# Nanobody mutations at the interface with an SseB N-terminal domain protein

The target is an SseB protein N-terminal domain-containing protein from Actinomycetes.

Target sequence: MSYSVFVQRFAHGDAAPMDDALAQELLAPYVVRSEPEFGFVRIAASDGGRADVYASPGSLMVSRFSWGGILDVLAGLVERLDAVLLLQEGVAVLATAGQRAHLPPELQPDAVVVDLTGAAVRAVIEGL

Starting nanobody, numbered sequentially along the chain: QVQLVESGGGLVQPRGSLRLSCAASGFTLRFTPMSWYRQAPGKEREMVSTIYFNPDFTNYSDSVKGRFTISRDNAKNTVYLHMNSLKPEDTAVYYCNAERIRGNPWGQGTQVTVSS

Co-folded model of the target and the binder:
């Protein structure tokens, strides 16, 4: 799968910094390959699912990911980093209704509030 | 309706330069990963470059790295490919595409021809 999603924080209608060190710490238990000079790690969940994660300041791009355990890892990152999951189609998946007002205006109408689990994330992606 | 329109191709001498444009309508490309692909006659379409919503994060195929630069103008809803140091092997039809899994039809593209 070449589908990409983003762990991204927003505030006051724009992209906002997130705790990049915490993001690295939260990913560390899952890392099976690292190329830090390129901001790259490959992660594996306990069910054997994999994902490629690319980091830049304030943002994670997640590509080539399996369903299942990887989506649970992503849901946990989003929660711990006070972020949203931005889907490739431009749909933001939110943990709380209050987060909608922090999104850029062009993302607000299509944003979806879910109980942030891997299963809920999968359901949103499949329903697009 | 989503529409992507490529332009800026043409005939150019070796080591010349061109700028390709990809105008998007029907969606805001600001938060969508955008890519350039190319297809030479008799070959499969190949990725050239990708730009993400964070413009400092880009990817290039090895064959174009250092010569091509992808960029985006969010106000114009347009993605560019700045091509420098062009070579005959860069001759192809160039397509832009949103990195969306669903509903991503290919457009007509724009022809780039580098004479030898």

All structures and outcomes here are computational predictions of the binding interface, not measurements.

## CDR1 and CDR3

Trial 1 makes Phe31Tyr in the binder's CDR1, where phenylalanine lies against target Pro104, Glu106 and Leu107. With Phe31Tyr, the binder is predicted to grip the target better, and it becomes the template, the design on which further mutations are made. Tyr31 keeps those contacts, reaches target Phe10 and hydrogen-bonds to target Asp14, while binder Ile101 gains a backbone hydrogen bond with target Glu89. The added hydroxyl probably helps by supplying a polar bond without sacrificing the ring.

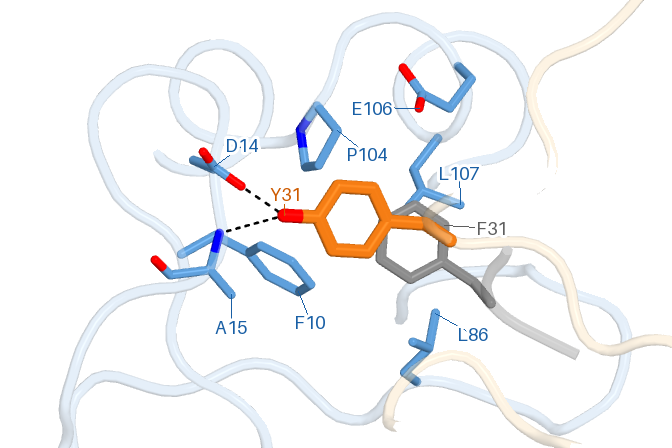
Phe31Tyr, with the old side chain gray, the new one orange and target residues, including Phe10, Asp14 and Leu107, blue. These views use one predicted model apiece and draw its polar contacts as dashes; the text follows the consensus of the predictions, so the two can differ.

Trial 2 makes Ile101Tyr in CDR3. The isoleucine touches target Glu89, Val91, Asp110 and Leu128, and shares a backbone hydrogen bond with Glu89. In this variant, predicted recognition of the target is poorer than in the template. Tyr101 finds no stable partner, suggesting that the larger ring is not accommodated in this arrangement of the loops.

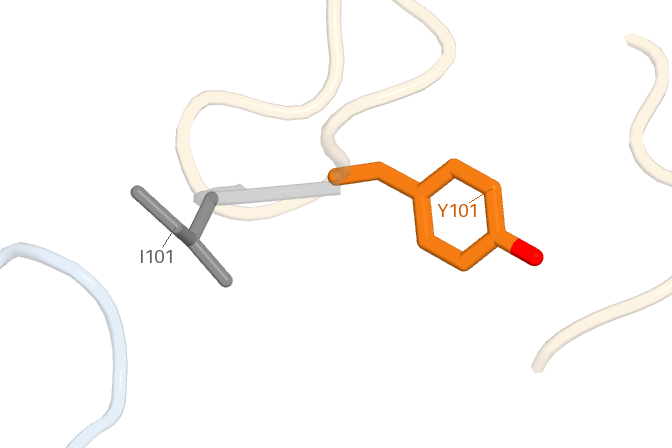
Ile101Tyr, with no target residue near enough to be drawn.

Trial 3 makes Pro33Ala, replacing a CDR1 proline that rests on target Gln88. The prediction is a far poorer binder than the template. Alanine has the amide hydrogen that proline lacks, and it forms a backbone hydrogen bond with Gln88. However, binder Ile101 loses its bond to target Glu89, and binder Arg102 its salt bridge to target Asp110. These CDR3 losses may outweigh the local gain.

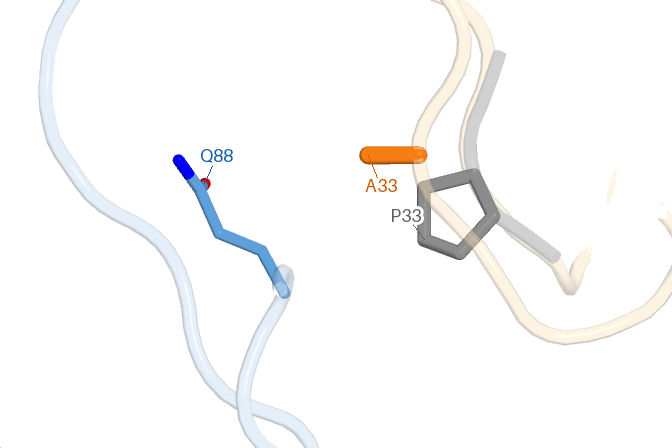
Pro33Ala beside target Gln88.

Trial 4 combines Tyr31Phe + Ile101Phe + Arg102Phe, at residues that bond to target Asp14, Glu89 and Asp110, respectively. This binder is predicted to grip the target far worse. It has no reliable placement, so its contacts cannot be read. Losing both the hydroxyl and the positive charge near acidic target residues is a plausible cause.

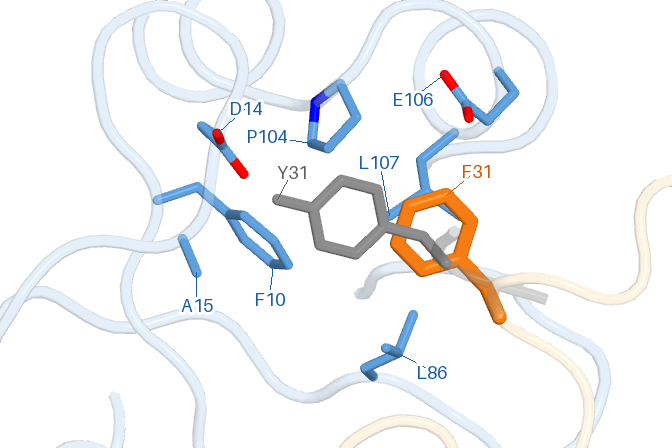
Tyr31Phe near target Phe10, Asp14, Pro104 and Leu107.

## CDR2 and the target's strands

Trial 5 makes Phe57Ile in CDR2, whose ring sits among target Phe6, Tyr54, Ala55, Ser56, Ser59, Leu60 and Met61. Predicted recognition is far poorer than in the template, and the binding position becomes uncertain. Isoleucine is also hydrophobic, so the site probably depends on the size and flat shape of phenylalanine.

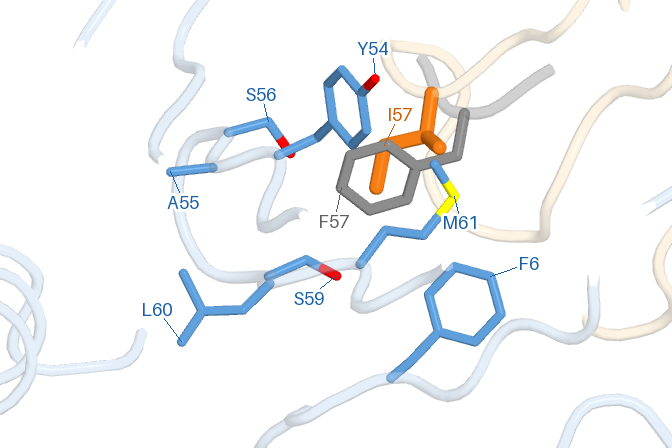
Phe57Ile among target Phe6, Tyr54, Ser56 and Met61.

Trial 6 combines Arg30Asp + Tyr31Asn + Tyr52Lys. Arg30 only grazes target Asp14 and Glu106, Tyr31 occupies the patch around target Leu107, and Tyr52 contacts target Phe6, Met61 and Gln88. The result is a far poorer predicted binder, with no dependable docked structure. Two rings give way to polar side chains and a negative charge approaches acidic residues, any of which could be costly.

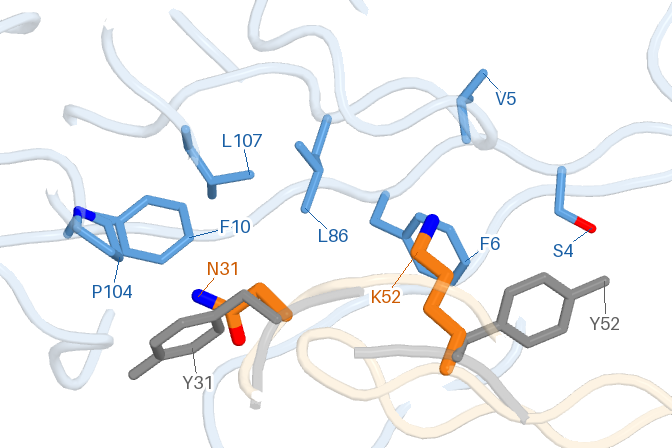
Tyr31Asn and Tyr52Lys near target Phe6, Phe10 and Leu107.

Trial 7 combines Arg30Gly + Tyr52Phe + Phe53Gly, changing the same arginine and Tyr52 along with a ring that meets target Phe6, Gln8 and Leu86. The modelled grip is far worse, and the binder's placement is unresolved. Glycine may leave a gap at position 53 and loosen both loops, so the conservative Tyr52Phe cannot be judged separately.

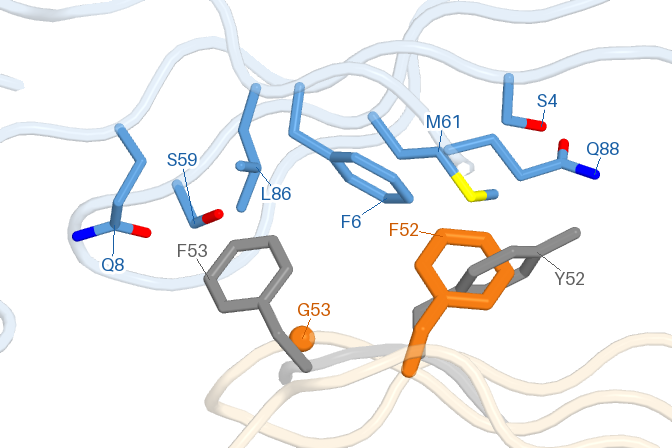
Tyr52Phe and Phe53Gly near target Phe6, Gln8, Met61 and Leu86.

Trial 8 combines Arg30Lys + Tyr52Met + Phe53Leu, at the lightly engaged arginine and the two rings beside target Phe6. Recognition is predicted to be far poorer than in the template, again without a trustworthy complex. Charge and hydrophobic character are broadly preserved, which hints that aromatic shape matters here.

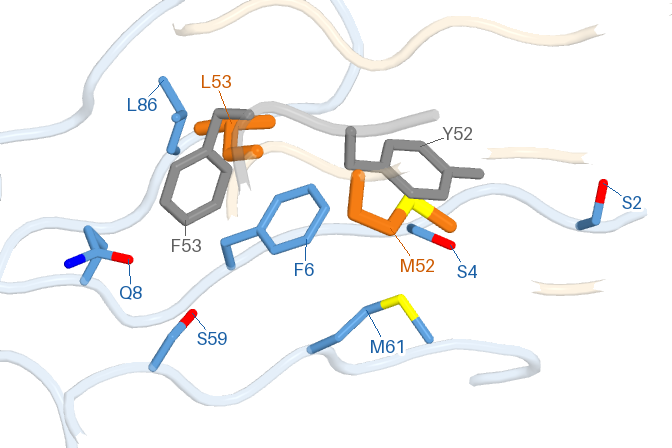
Tyr52Met and Phe53Leu near target Phe6, Met61 and Leu86.

Trial 9 combines Pro33Ser + Tyr52Ser + Phe57Leu. The proline touches target Gln88, and both rings touch target Phe6 and Met61. This is expected to be a far poorer binder, and it takes up no well-defined position. Reduced coverage of the strands would fit the Phe57Ile result, although the three effects are not separable.

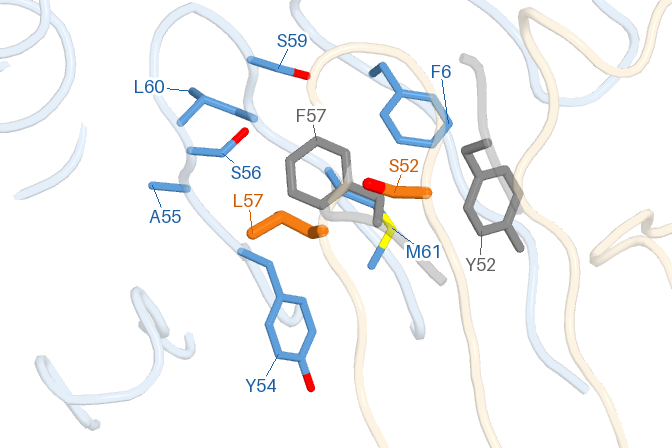
Phe57Leu and Tyr52Ser near target Phe6, Tyr54 and Met61.

Trial 10 combines Phe53Trp + Asp56Thr + Arg102Glu. Phe53 lies on target Phe6, Gln8 and Leu86, Asp56 hydrogen-bonds to target Ser56, and Arg102 pairs with target Asp110. The binder is predicted to grip far worse and cannot be placed reliably. Reversing the charge opposite Asp110 is one possible cause, and disturbing the Ser56 bond is another.

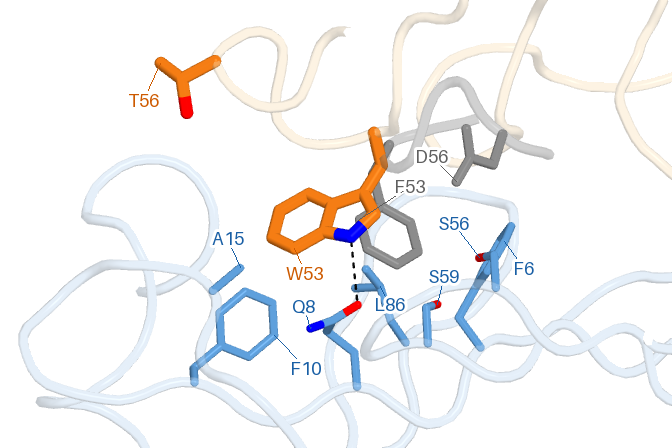
Phe53Trp and Asp56Thr near target Phe6, Gln8, Ser56 and Leu86.

## Around target Gln88 and Glu89

Trial 11 combines Tyr31Phe + Pro33Ala + Ile101Tyr, at residues whose partners include target Asp14, Gln88 and Glu89, respectively. Predicted recognition is greatly improved, and this variant replaces the trial 1 design as the template.

Phe31 gives up target Phe10 and Asp14 but stays on Pro104, Glu106 and Leu107. Ala33 bonds backbone to backbone with target Gln88. Tyr101 now rests against target Tyr3, Trp67, Ile125 and Glu126, with a backbone hydrogen bond to Glu89. Binder Glu99 gains a backbone bond to target Gln88, and binder Arg102 exchanges target Asp110 for the backbone of Glu126. Each of these three residues was less favorable in a single comparison, so they appear to cooperate, perhaps by letting CDR3 settle where its new ring fits.

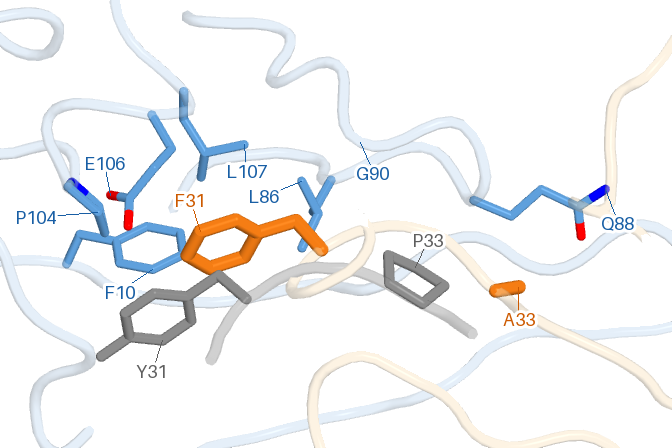
Tyr31Phe and Pro33Ala near target Gln88, Pro104, Glu106 and Leu107.

Trial 12 combines Phe53Tyr + Glu99Tyr + Tyr101Val. Phe53 now touches target Gln8, Phe10 and Leu86, Glu99 bonds to target Gln88, and Tyr101 covers the patch around target Trp67. The prediction is a far poorer binder than the new template. Tyr53 adds target Phe6, and Tyr99 touches target Met1 and Gln88 without the bond. Val101 only brushes target Glu89 and Leu128, and binder Arg102 releases target Glu126. A weakened CDR3 hold is the likeliest explanation.

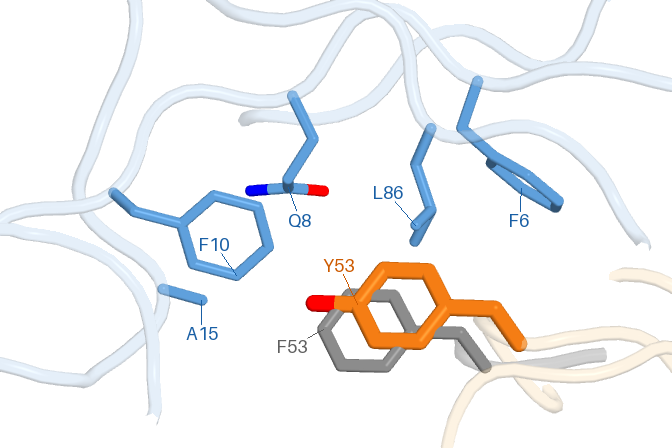
Phe53Tyr near target Phe6, Gln8, Phe10 and Leu86.

Trial 13 makes Thr32His, at a CDR1 residue lying against target Glu89. With this mutation, the predicted grip is far worse. His32 keeps that contact and hydrogen-bonds to the Glu89 backbone, but binder Arg30 loses a salt bridge to target Glu106 and binder Glu99 its bond to target Gln88. The rigid ring may shift its neighbors, at a cost that new contacts elsewhere do not repay.

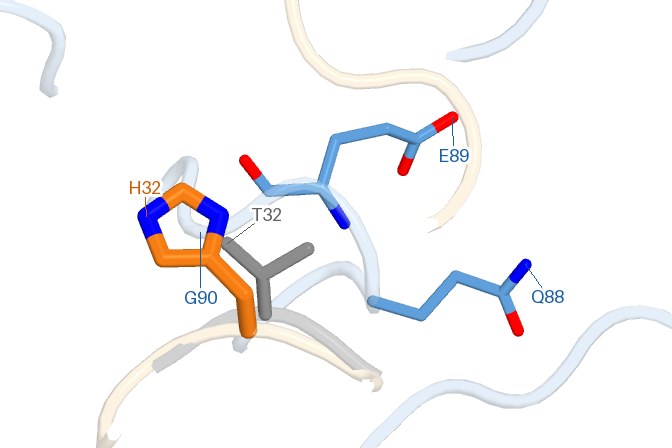
Thr32His beside target Gln88, Glu89 and Gly90.

Trial 14 combines Tyr52Arg + Glu99Leu + Tyr101Arg, replacing residues that engage target Phe6 and Met61, Gln88, and the Trp67 patch, respectively. Modelled recognition is far poorer than in the template. Arg52 retains its partners and hydrogen-bonds to target Ser4, but Leu99 makes only glancing contact and Arg101 lies on target Leu128 instead. As in trial 12, vacating the largely hydrophobic Trp67 patch and losing the Gln88 bond probably both contribute.

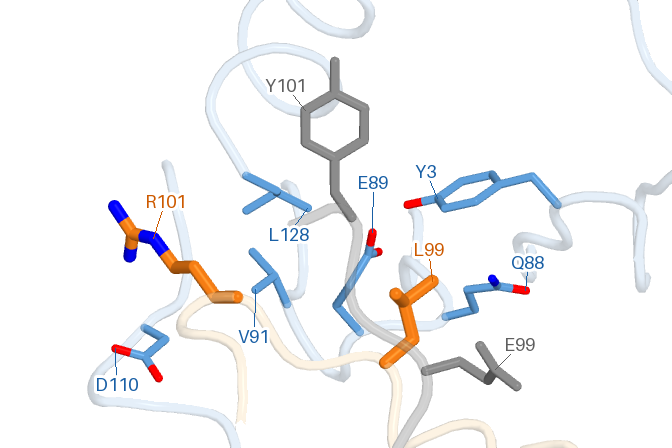
Tyr101Arg and Glu99Leu near target Tyr3, Gln88, Glu89 and Leu128.

## The CDR1 and CDR2 aromatic positions

Trial 15 combines Phe31Leu + Tyr52Leu + Arg100Gly. Phe31 sits by target Leu107, Tyr52 on target Phe6 and Met61, and Arg100 on target Glu89. The expected result is a far poorer binder, whose orientation is left in doubt. Leucines may cover too little surface, while glycine removes a positive side chain beside an acidic one.

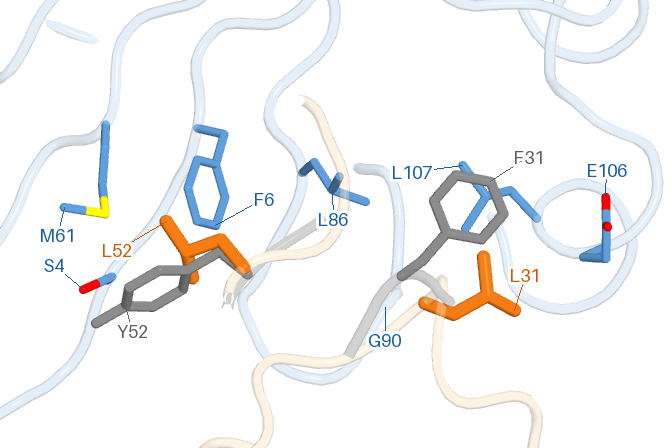
Phe31Leu and Tyr52Leu near target Phe6, Met61, Glu106 and Leu107.

Trial 16 combines Arg30Pro + Phe53Asp + Phe57Tyr. Arg30 pairs with target Glu106, Phe53 lies by target Phe10 and Leu86, and Phe57 occupies the strand site around target Tyr54. The binder is predicted to grip far worse, and no credible complex emerges. Removing the ion pair and placing a charge against hydrophobic residues could each be responsible, so tolerance of Tyr57 remains unknown.

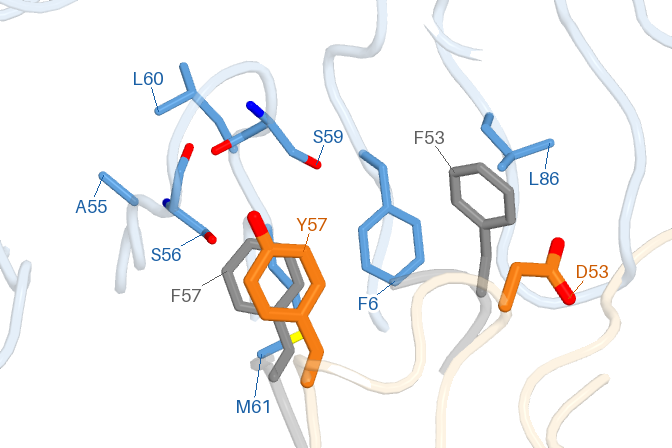
Phe57Tyr and Phe53Asp near target Phe6, Ser56, Met61 and Leu86.

Trial 17 makes Phe31Val, at the ring touching target Pro104, Glu106 and Leu107. In this variant, predicted recognition is far poorer than in the template. Val31 no longer reaches Pro104, and binder Phe53 and Asp56 lose contact with target Gln8 and Ser56, respectively. Valine seems too short for a patch that both phenylalanine and tyrosine span.

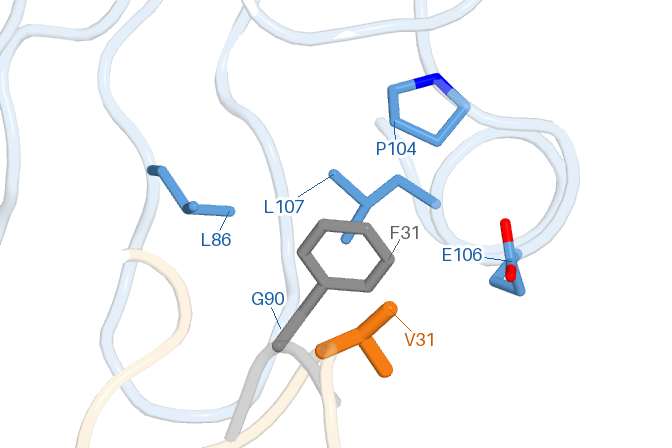
Phe31Val near target Pro104, Glu106 and Leu107.

Trial 18 combines Thr32Gln + Phe53Trp + Asn104Ser. Thr32 touches target Glu89, Phe53 touches target Gln8, Phe10 and Leu86, and binder Asn104 has no consistent partner. This is predicted to be a better binder, and it becomes the template.

Gln32 stays against target Glu89 and hydrogen-bonds to the Gln88 backbone. Trp53 keeps target Gln8 and Leu86 and trades Phe10 for Phe6 and Ala15, while Ser104 remains unengaged. Binder Phe31 gains a backbone bond with target Gly90, and binder Asn54 a hydrogen bond to target Ser59. Glutamine may fit more flexibly than histidine, and tryptophan offers a broader ring, but no mutation can be credited alone. Tryptophan's presence here suggests that the loss in trial 10 came from its companions or the earlier template.

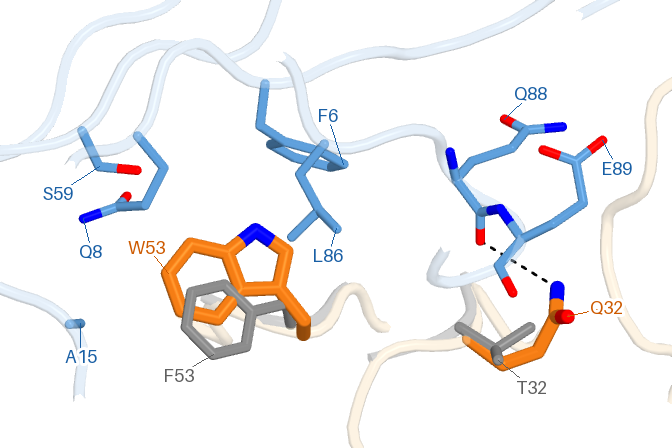
Phe53Trp and Thr32Gln near target Phe6, Ala15, Leu86, Gln88 and Glu89.

## The interface as a whole

The trial 18 design is the best overall, with a confidently modelled interface and far better predicted binding than the start. It carries Thr32Gln + Pro33Ala + Phe53Trp + Ile101Tyr + Asn104Ser.

Final nanobody: QVQLVESGGGLVQPRGSLRLSCAASGFTLRFQAMSWYRQAPGKEREMVSTIYWNPDFTNYSDSVKGRFTISRDNAKNTVYLHMNSLKPEDTAVYYCNAERYRGSPWGQGTQVTVSS

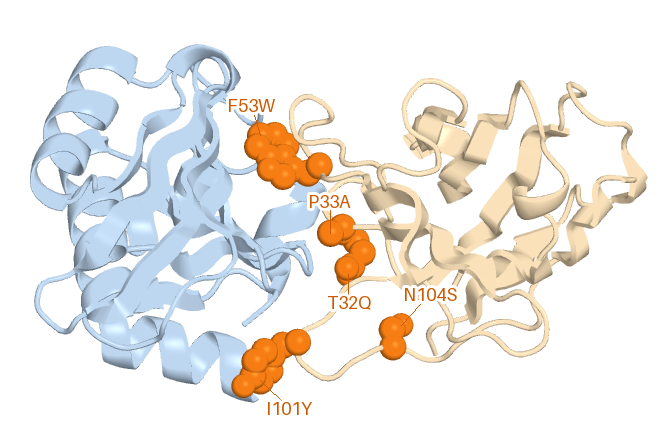
The final complex, with the target pale blue, the binder pale orange and side chains that differ from the start as orange spheres.

The predictions favor aromatic side chains on three target surfaces. Binder position 31 needs a ring spanning target Pro104, Glu106 and Leu107. In CDR2, Tyr52, Trp53 and Phe57 cover the strands around target Phe6, Met61 and Leu86, with the clearest evidence for Phe57. Binder Tyr101 reaches target Tyr3, Trp67 and Ile125, but is favored only in the company of Phe31 and Ala33.

Between these surfaces, the favored design hydrogen-bonds along target Gln88, Glu89 and Gly90, largely through backbone atoms, using a flexible polar Gln32 and a small Ala33. Binder Arg30 and Arg100 meet acidic target Glu106 and Glu89, and binder Asn54 and Asp56 bond to target serines.

The predictions argue against replacing the rings with smaller or charged side chains, against histidine at position 32, and, less directly, against acidic residues facing the target's own. They also disfavor gaining one hydrogen bond at the expense of established contacts in neighboring loops.